# Substitutions in a minibinder against a YhcH/YjgK/YiaL family protein

The target is a YhcH/YjgK/YiaL family protein from Lachnospiraceae.

Target sequence: MIADSIKHITLYRGMQPYLDTAIDFLLKTDLSTLPDGKTVIDGDHVFVNVMEADLREAEGATFEYHKKYADLQINITGGEYWECTLSGETAEEYSEERDCGLMTGTPTCTGTLGNGRFTVFFPMEYHKPSCINGDCTHVRKAVIKIEVS

Starting binder sequence: RRLSALLESFEILSVDGNNLTIRYRAKNSKRERILTVRVSDIEKAIKAGKDEAYNILKSAKGGVQDPALQIVIIDAYQEWLRAQ

Predicted structure:
């Protein structure tokens, strides 16, 4: 996984072509101008979902993972808490239709978004985004889906 | 396999126009939550299928961020429809 500031995002160029596409989009786009919902960046390979989100308690929420897309997550307003782990117990089997499986486990890495911080969760990284962070219970966020397979 | 391995309870409280109101509690939480979701967003999710369903519910206004809860909401709404 990647967890960094947008100020350093060019460090991650050259890892994968569709990640480069997402980086270039972020460098040229003011995310606050994007509409709610899906915006296509490069066909089905790279697209962004912009949403308002009511945050959830981290306790009791599941970790999720994907096989087809990496998630680049960034908050436009607010600052959510997130957790990541690489091991755990299956809660729901992977669904090809949803590109999603669910895990329980103990977080090995945690952090917050906001103030230009972003994460990239690659396929098979178990992540728990959109969690309450102190008094922050609501965010506006972008999730860039980046095809890796 | 069940509704969701992580939910203790889930109930539709009402379906009123474009508003579906639910009450739920996660197994490791003592707090019940009440959430209102747009029926139109649920119907879009059902129609889209596959990965798009997940993205539609997650990106909807007041969107549902927990994929376990998303699955339960879709299934419960379809059952509610059949009971009408």
């Amino acid at each position: 996984m990647i967890a960094d500031s947008i100020k350093h995002i060019t460090l991650y160029r050259g890892m994968q072509p569709y990640l480069d596409t997402a980086i270039d989009f972020l460098l040229k786009t003011d995310l606050s101008t994007l509409p709610d919902g899906k915006t296509v960046i490069d066909g089905d390979h790279v697209f962004v979902n912009v949403m308002e989100a009511d945050l959830r308690e981290a306790e009791g929420a599941t970790f999720e993972y994907h096989k087809k897309y990496a998630d680049l997550q960034i908050n436009i307003t607010g600052g959510e808490y997130w957790e990541c782990t690489l091991s755990g117990e299956t809660a729901e089997e992977y669904s090809e239709e949803r590109d999603c499986g669910l895990m329980t486990g103990t977080p090995t890495c945690t952090g917050t978004l906001g103030n230009g911080r972003f994460t990239v969760f690659f396929p098979m990284e178990y992540h728990k985004p959109s969690c309450i962070n102190g008094d922050c219970t609501h965010v506006r966020k972008a999730v860039i889906k980046i095809e890796v397979s | 396999r069940r509704l969701s391995a992580l939910l203790e309870s889930f109930e539709i409280l009402s379906v009123d126009g474009n508003n579906l109101t639910i009450r739920y509690r996660a197994k490791n939480s003592k707090r019940e939550r009440i959430l209102t979701v747009r029926v139109s967003d649920i119907e879009k999710a059902i129609k889209a299928g596959k990965d798009e369903a997940y993205n539609i519910l997650k990106s909807a206004k007041g969107g549902v961020q927990d994929p376990a809860l998303q699955i339960v909401i879709i299934d419960a709404y379809q059952e509610w429809l059949r009971a009408q």

All structures and substitution effects here are inferred from computational predictions, and none is measured.

1. Change: R1→P and D66→L, both in binder loops. The starting design has no reliable placement on the target, so neither original residue has assignable contacts. Predicted effect on the binder's hold on the target: looser. The variant cannot be placed reliably either, leaving no structural explanation. The starting sequence stays.

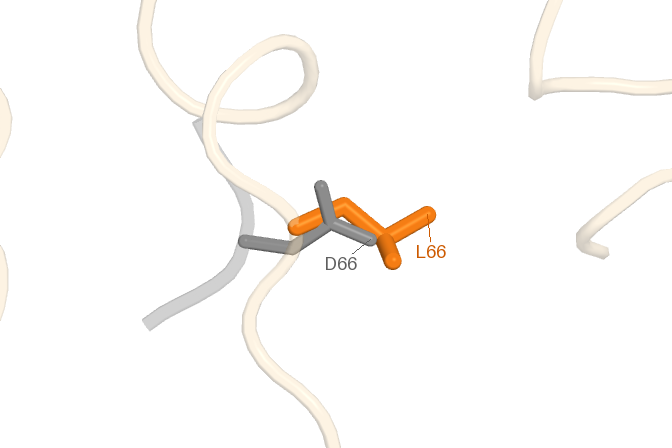
D66→L, with the old binder laid onto the new pose and the old side chain gray, the new one orange; target residues, blue in close-ups, are too distant to draw. Each close-up shows one of several predicted models, with close polar atoms joined by dashes; the text counts only contacts that most of the models share.

2. K58→R alters helix 2 of the binder, where the lysine has no defined partner. Relative to the starting design, the substitution is predicted to favor complex formation. The binder now takes a definite position, with R58 forming a salt bridge to target E64 despite lying near the like charge of target R56. Both lysine and arginine are positive, so the gain may come from arginine's longer reach and its flat guanidinium group, which pairs well with a carboxylate. R58 is carried forward.

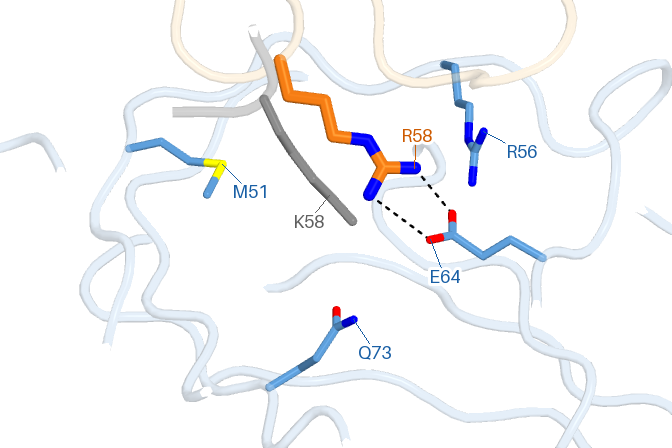
K58→R beside target M51, R56, E64 and Q73.

3. N55→R replaces a helix 2 residue that grazes target N49, and P67→E replaces a helix 3 residue resting on target L102. Together they leave the predicted hold looser than in the best design so far. The binder's placement becomes uncertain. Putting a charge against leucine plausibly spoils a nonpolar contact, but the arginine could also be responsible. Neither is kept.

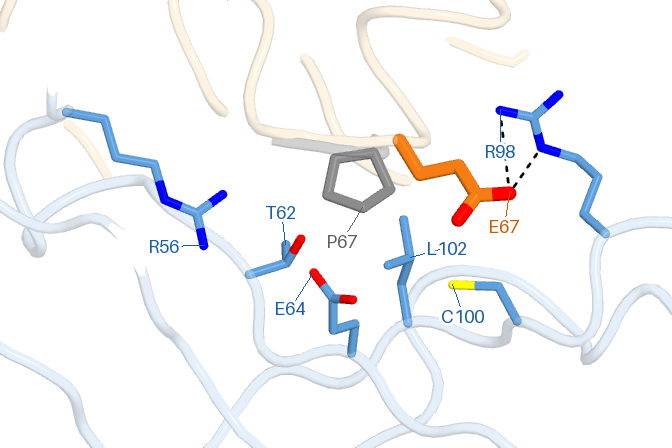
P67→E among target R56, T62, E64, R98, C100 and L102.

4. Change: Q70→D, in helix 3, where the glutamine hydrogen-bonds to target R98. Predicted effect on the binder's hold: much looser. No dependable arrangement of the complex remains. Although aspartate could in principle pair with arginine, it is shorter than glutamine and may fail to reach, while adding negative charge near an acidic stretch of the target. Q70 stays.

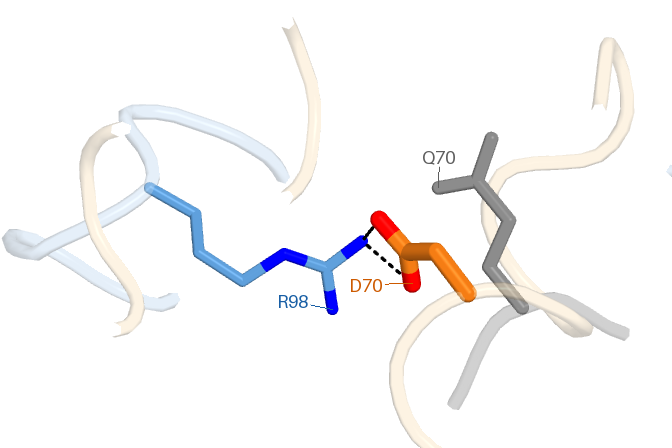
Q70→D with target R98.

5. N55→Y and D66→Q come together. Binder N55 lightly touches target N49, while the loop residue D66 forms a salt bridge with target R56, lies against A61 and hydrogen-bonds to the backbone and side chain of T62. Relative to the best design so far, the pair is predicted to strongly disfavor complex formation. The binder loses its defined position. Disruption of the aspartate's polar network is a likely cause, though the bulky tyrosine may contribute. Both are dropped.

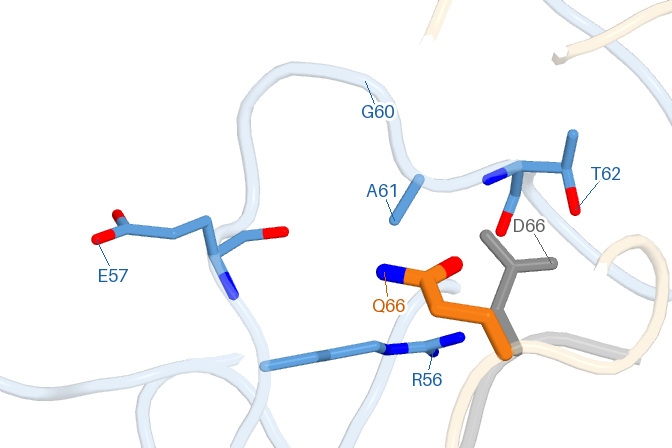
D66→Q, with the variant laid onto the earlier design's pose, near target R56, E57, G60, A61 and T62.

6. K50→I replaces a binder loop lysine that lies against target E97. It leaves the modelled hold looser than in the best design so far. Isoleucine touches both E97 and R98 of the target, while binder D66 loses its contact with target A61. A branched hydrocarbon may suit this charged patch poorly, or may shift the loop unfavorably. The substitution is not kept.

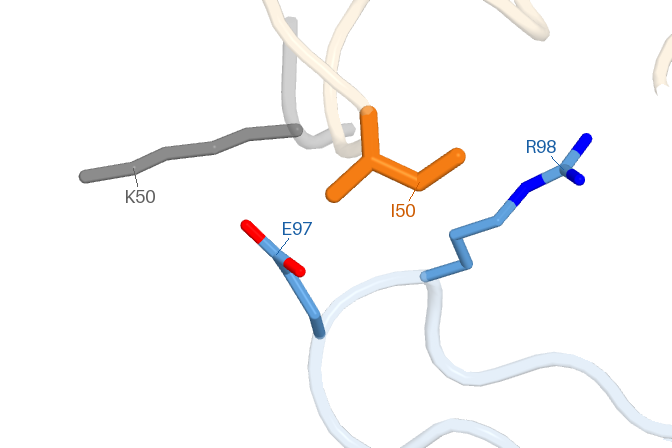
K50→I near target E97 and R98, with the old binder laid onto the new pose.

7. Change: Y54→W, in helix 2, where the tyrosine rests against target R98. Predicted effect on the binder's hold: neither appreciably tighter nor looser. Tryptophan keeps that contact and reaches target C100, but binder D66 no longer touches target A61. The larger ring may gain about as much locally as it costs elsewhere. The best design so far is unchanged.

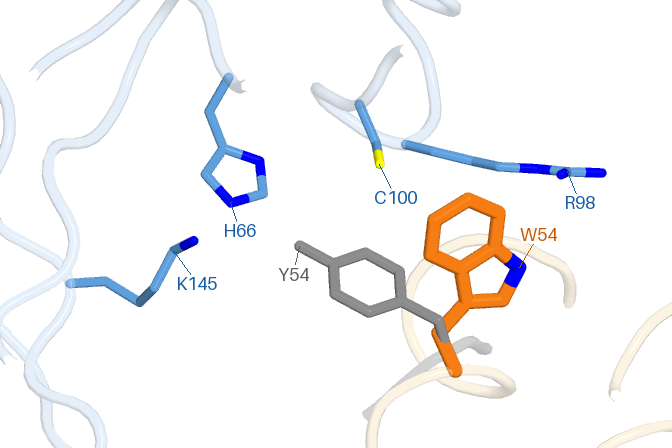
Y54→W among target H66, R98, C100 and K145.

8. L6→V shortens a binder loop residue in contact with target A91. Relative to the best design so far, it seems to leave predicted complex formation essentially unaffected. Valine touches target T62 instead, which suggests an even trade of one modest contact for another. It is not carried forward.

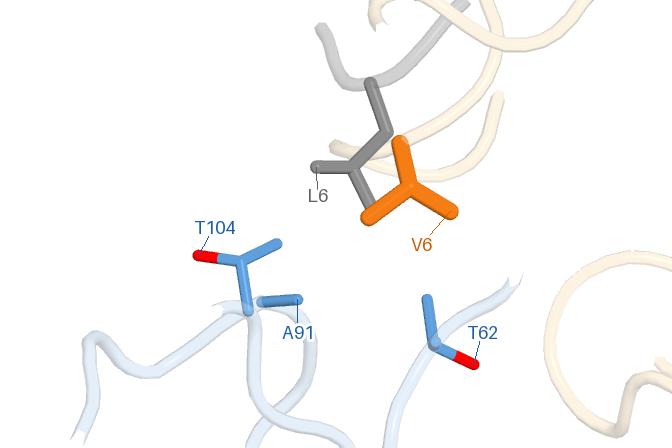
L6→V with target T62, A91 and T104.

9. D51→N removes the charge from a binder loop residue lying against target R98. It leaves the computed hold about as it was. Asparagine retains that contact, and its backbone forms a hydrogen bond with the backbone of target E97. The new bond may offset a lost attraction to the arginine, or both may matter little. D51 stays.

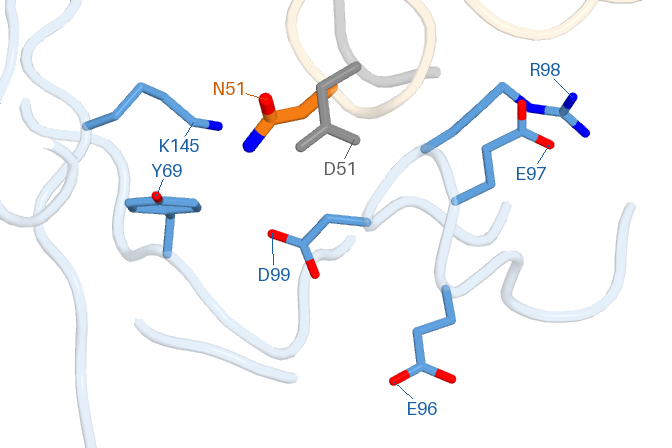
D51→N near target Y69, E96, E97, R98, D99 and K145.

10. Change: L6→A and Y54→F. The loop leucine touches target A91, and the helix 2 tyrosine touches target R98. Predicted effect on the binder's hold: much tighter. A6 only brushes target T62 and A91, while F54 sits against target R98 and C100. Binder S4 and S29 gain hydrogen bonds to target E92 and E59, respectively, and binder R58 is no longer close to the positive target R56. Binder Q65 loses a backbone hydrogen bond to target R56, and binder D66 loses contact with target A61. The smaller side chains may let the binder settle more favorably. Tryptophan also reaches C100 without benefit, so that contact alone is an unlikely explanation, and neither substitution can be credited separately. Both are carried forward.

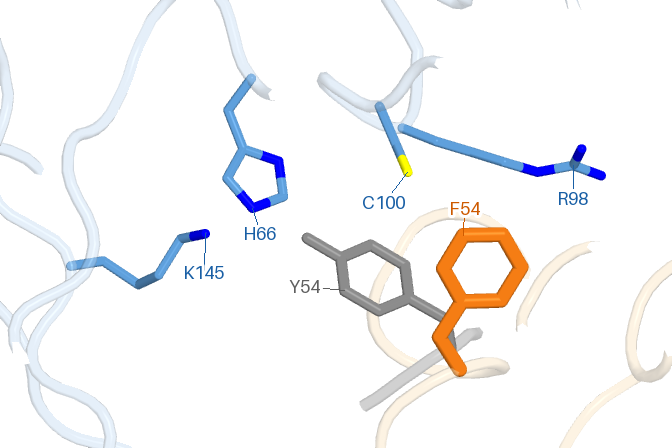
Y54→F among target H66, R98, C100 and K145.

11. S29→R replaces a binder loop serine that touches and hydrogen-bonds to target E59. Relative to the best design so far, it is predicted to strongly disfavor complex formation. R29 lies against target E59 and G60 and forms a salt bridge with E59, but binder R33 loses its own bridge to that glutamate. The arginines appear to compete for one partner, whereas serine can share it. S29 stays.

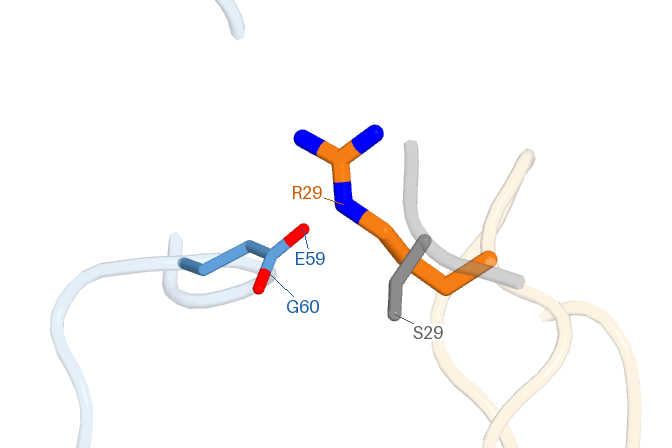
S29→R beside target E59 and G60.

12. D66→P replaces the binder loop aspartate that pairs with target R56 and both touches and hydrogen-bonds to target T62. It leaves the predicted hold much looser than in the best design so far. The binder sits differently, and P66 finds no consistent partner. Proline cannot reproduce the carboxylate's bonds and also restricts the backbone, either of which could unseat this loop. It is dropped.

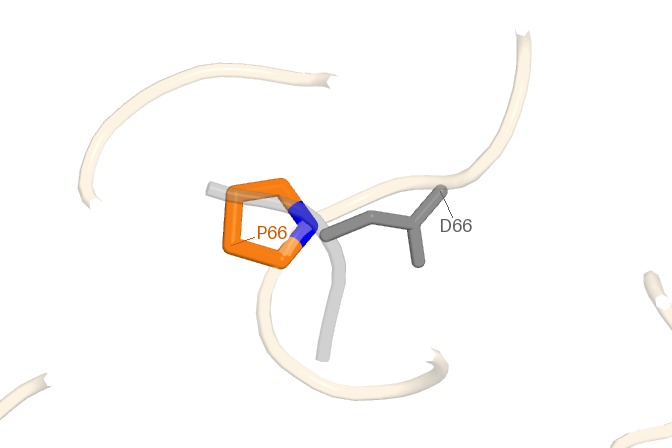
D66→P, with the old binder laid onto the new pose and no target residue near enough to draw.

13. Change: R31→S and D66→T, both in binder loops. R31 skims target E57 and E59, while D66 bonds to target R56 and T62. Predicted effect on the binder's hold: much looser. The complex has no reliable geometry. Threonine lacks the aspartate's charge and reach, which fits the other losses at position 66, but removing an arginine near acidic residues could also hurt. Neither is kept.

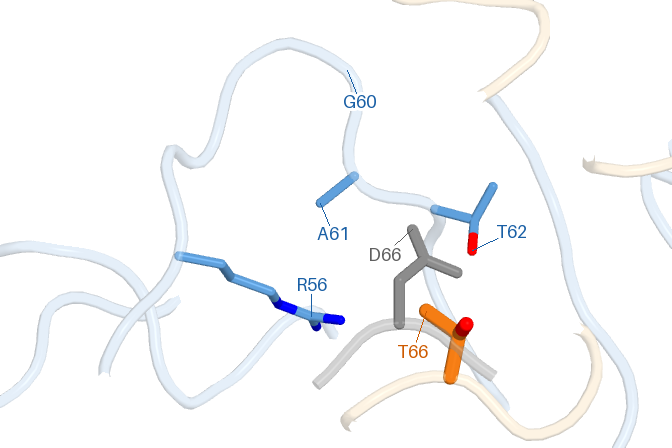
D66→T with target R56, G60, A61 and T62.

14. R33→Y alters strand 3 of the binder, where the arginine rests on target E57 and forms a salt bridge with E59. Relative to the best design so far, it is expected to disfavor complex formation. Tyrosine preserves the E57 contact, but the bridge disappears, as does the hydrogen bond from binder S29 to target E59. This acidic loop seems to need a positive partner as well as surface contact. R33 stays.

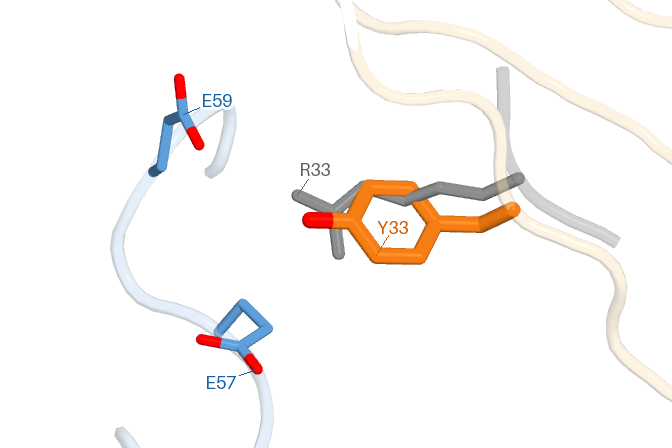
R33→Y beside target E57 and E59.

15. D66→N puts a neutral amide in place of the binder carboxylate that engages target R56 and T62. It leaves the modelled hold much looser than in the best design so far. Asparagine still hydrogen-bonds to T62, but loses the bond to its backbone and the salt bridge with R56. Binder R58 gains contact with target M51, and binder Q65 trades a hydrogen bond to target D54 for one to R56. Because the size hardly changes, the result points to the carboxylate's charge and hydrogen-bond acceptors as the important features. D66 stays.

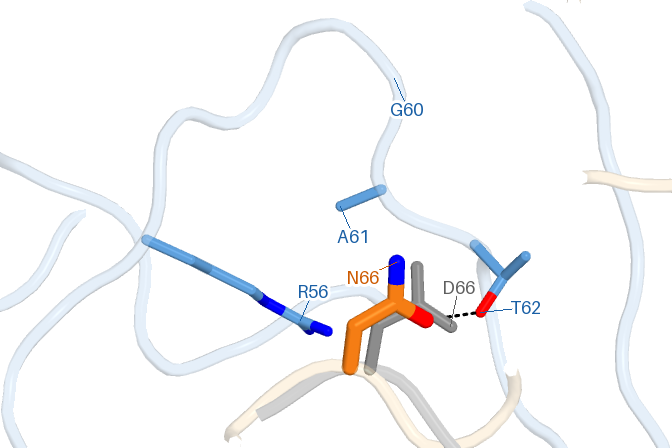
D66→N with target R56, G60, A61 and T62.

16. Change: K50→P and N55→Q. The loop lysine lies against target E97, and the helix 2 asparagine only just reaches target N49. Predicted effect on the binder's hold: tighter. P50 keeps the E97 contact, and Q55 settles against target N49 and M51. Binder S59 also meets target M51, and binder D66 regains target A61, although binder D51 leaves target R98 and binder R58 again approaches target R56. Glutamine's extra methylene may close a gap, and proline may steady its loop, but their contributions cannot be separated. Both are carried forward.

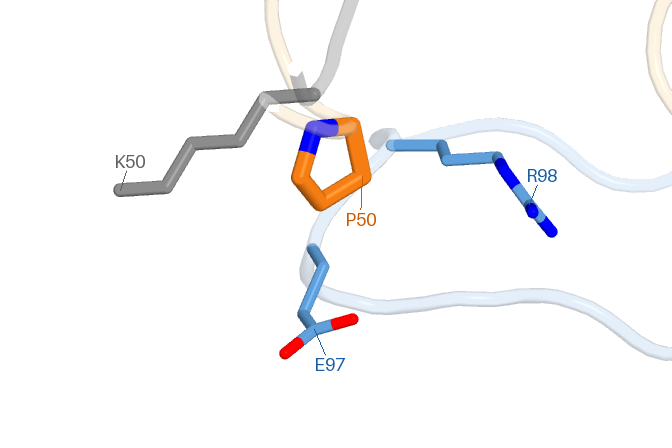
K50→P beside target E97 and R98.

17. A26→Y enlarges a residue in binder strand 2 that touches target G60. Relative to the best design so far, it is predicted to favor complex formation. Tyrosine covers target G60 and A61. Binder R33 gains a hydrogen bond to the backbone of target E59, binder A68 meets target T62, and binder R58 moves clear of target R56. In exchange, binder S4 loses its bond to target E92, and R33 no longer rests on target E57. The small glycine and alanine probably leave room for a ring to lie close to the target's backbone. Y26 is carried forward.

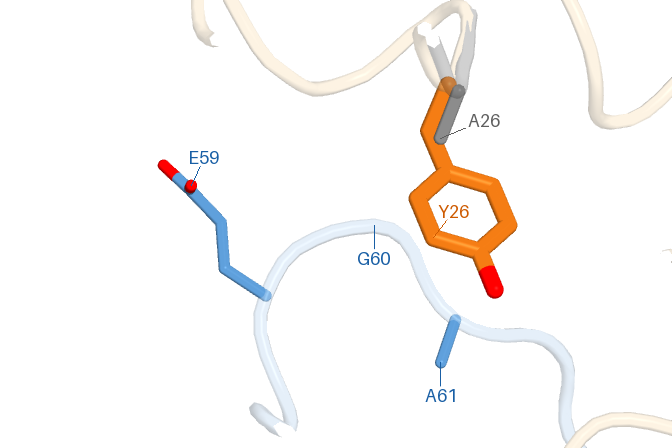
A26→Y with target E59, G60 and A61.

18. Q65→D replaces a binder loop glutamine that hydrogen-bonds to the backbone of target D54 and lies against target R56 and S130. It leaves the predicted hold much looser than in the best design so far. D65 forms a salt bridge with target K141, touches and hydrogen-bonds to S130, and makes a backbone hydrogen bond to R56. Binder Q55, R58 and D66 also gain interactions with target N49, M51 and R56, respectively. However, the D54 bond is gone, and binder S29, P50 and F54 lose packing against target E59, R98 and C100, respectively. The contacts do not clearly explain so large a loss, though the shorter side chain may pull the binder out of its wider fit. Q65 stays.

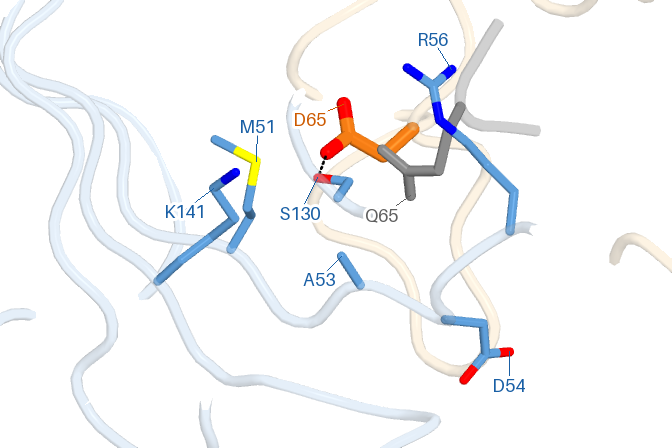
Q65→D among target M51, A53, D54, R56, S130 and K141.

The best design overall is variant 17, carrying L6→A, A26→Y, K50→P, Y54→F, N55→Q and K58→R. Its interface is modelled with confidence, and its predicted hold is much tighter than that of the starting design.

Final binder sequence: RRLSAALESFEILSVDGNNLTIRYRYKNSKRERILTVRVSDIEKAIKAGPDEAFQILRSAKGGVQDPALQIVIIDAYQEWLRAQ

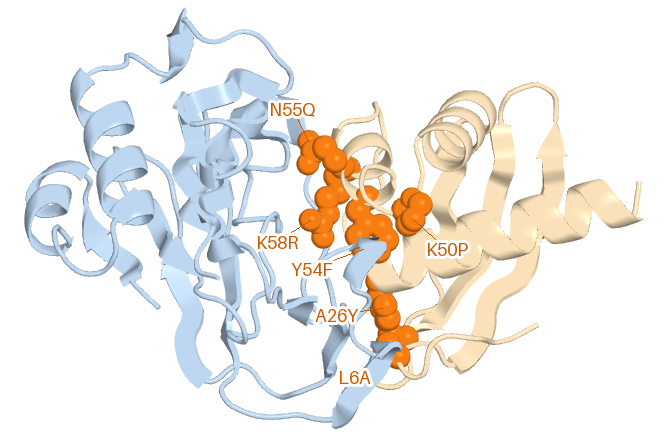
The whole final complex, with the target pale blue, the binder pale orange and the side chains that differ from the start shown as orange spheres.

Against this target, the predictions favor a precisely matched polar loop at binder positions 65 and 66. Glutamine at 65 reaches the backbone of target D54, and aspartate at 66 bonds to the backbone and side chain of target T62. Even asparagine is a poor replacement for that aspartate, although its salt bridge to target R56 is absent from the final model.

Around this loop, the predictions favor arginines facing the target's glutamates: binder R58 with E64, and binder R33 with E57 and E59, helped by a small serine at 29. Binder R2 and R31 add bridges to target E92 and E57, though neither is tested alone. For packing, they favor tyrosine at 26 over target G60 and A61. The preferred design also has phenylalanine at 54 on target R98 and C100, glutamine at 55 on target N49 and M51, proline at 50 on target E97 and R98, and proline at 67 on target L102, with support for these coming from paired substitutions.

The predictions argue against replacing binder D66, shortening Q65 or Q70 to aspartate, placing isoleucine at 50, trading R33 for a neutral ring, or adding a competing arginine at 29. A new salt bridge is not enough to improve predicted binding when it comes at the expense of the surrounding fit.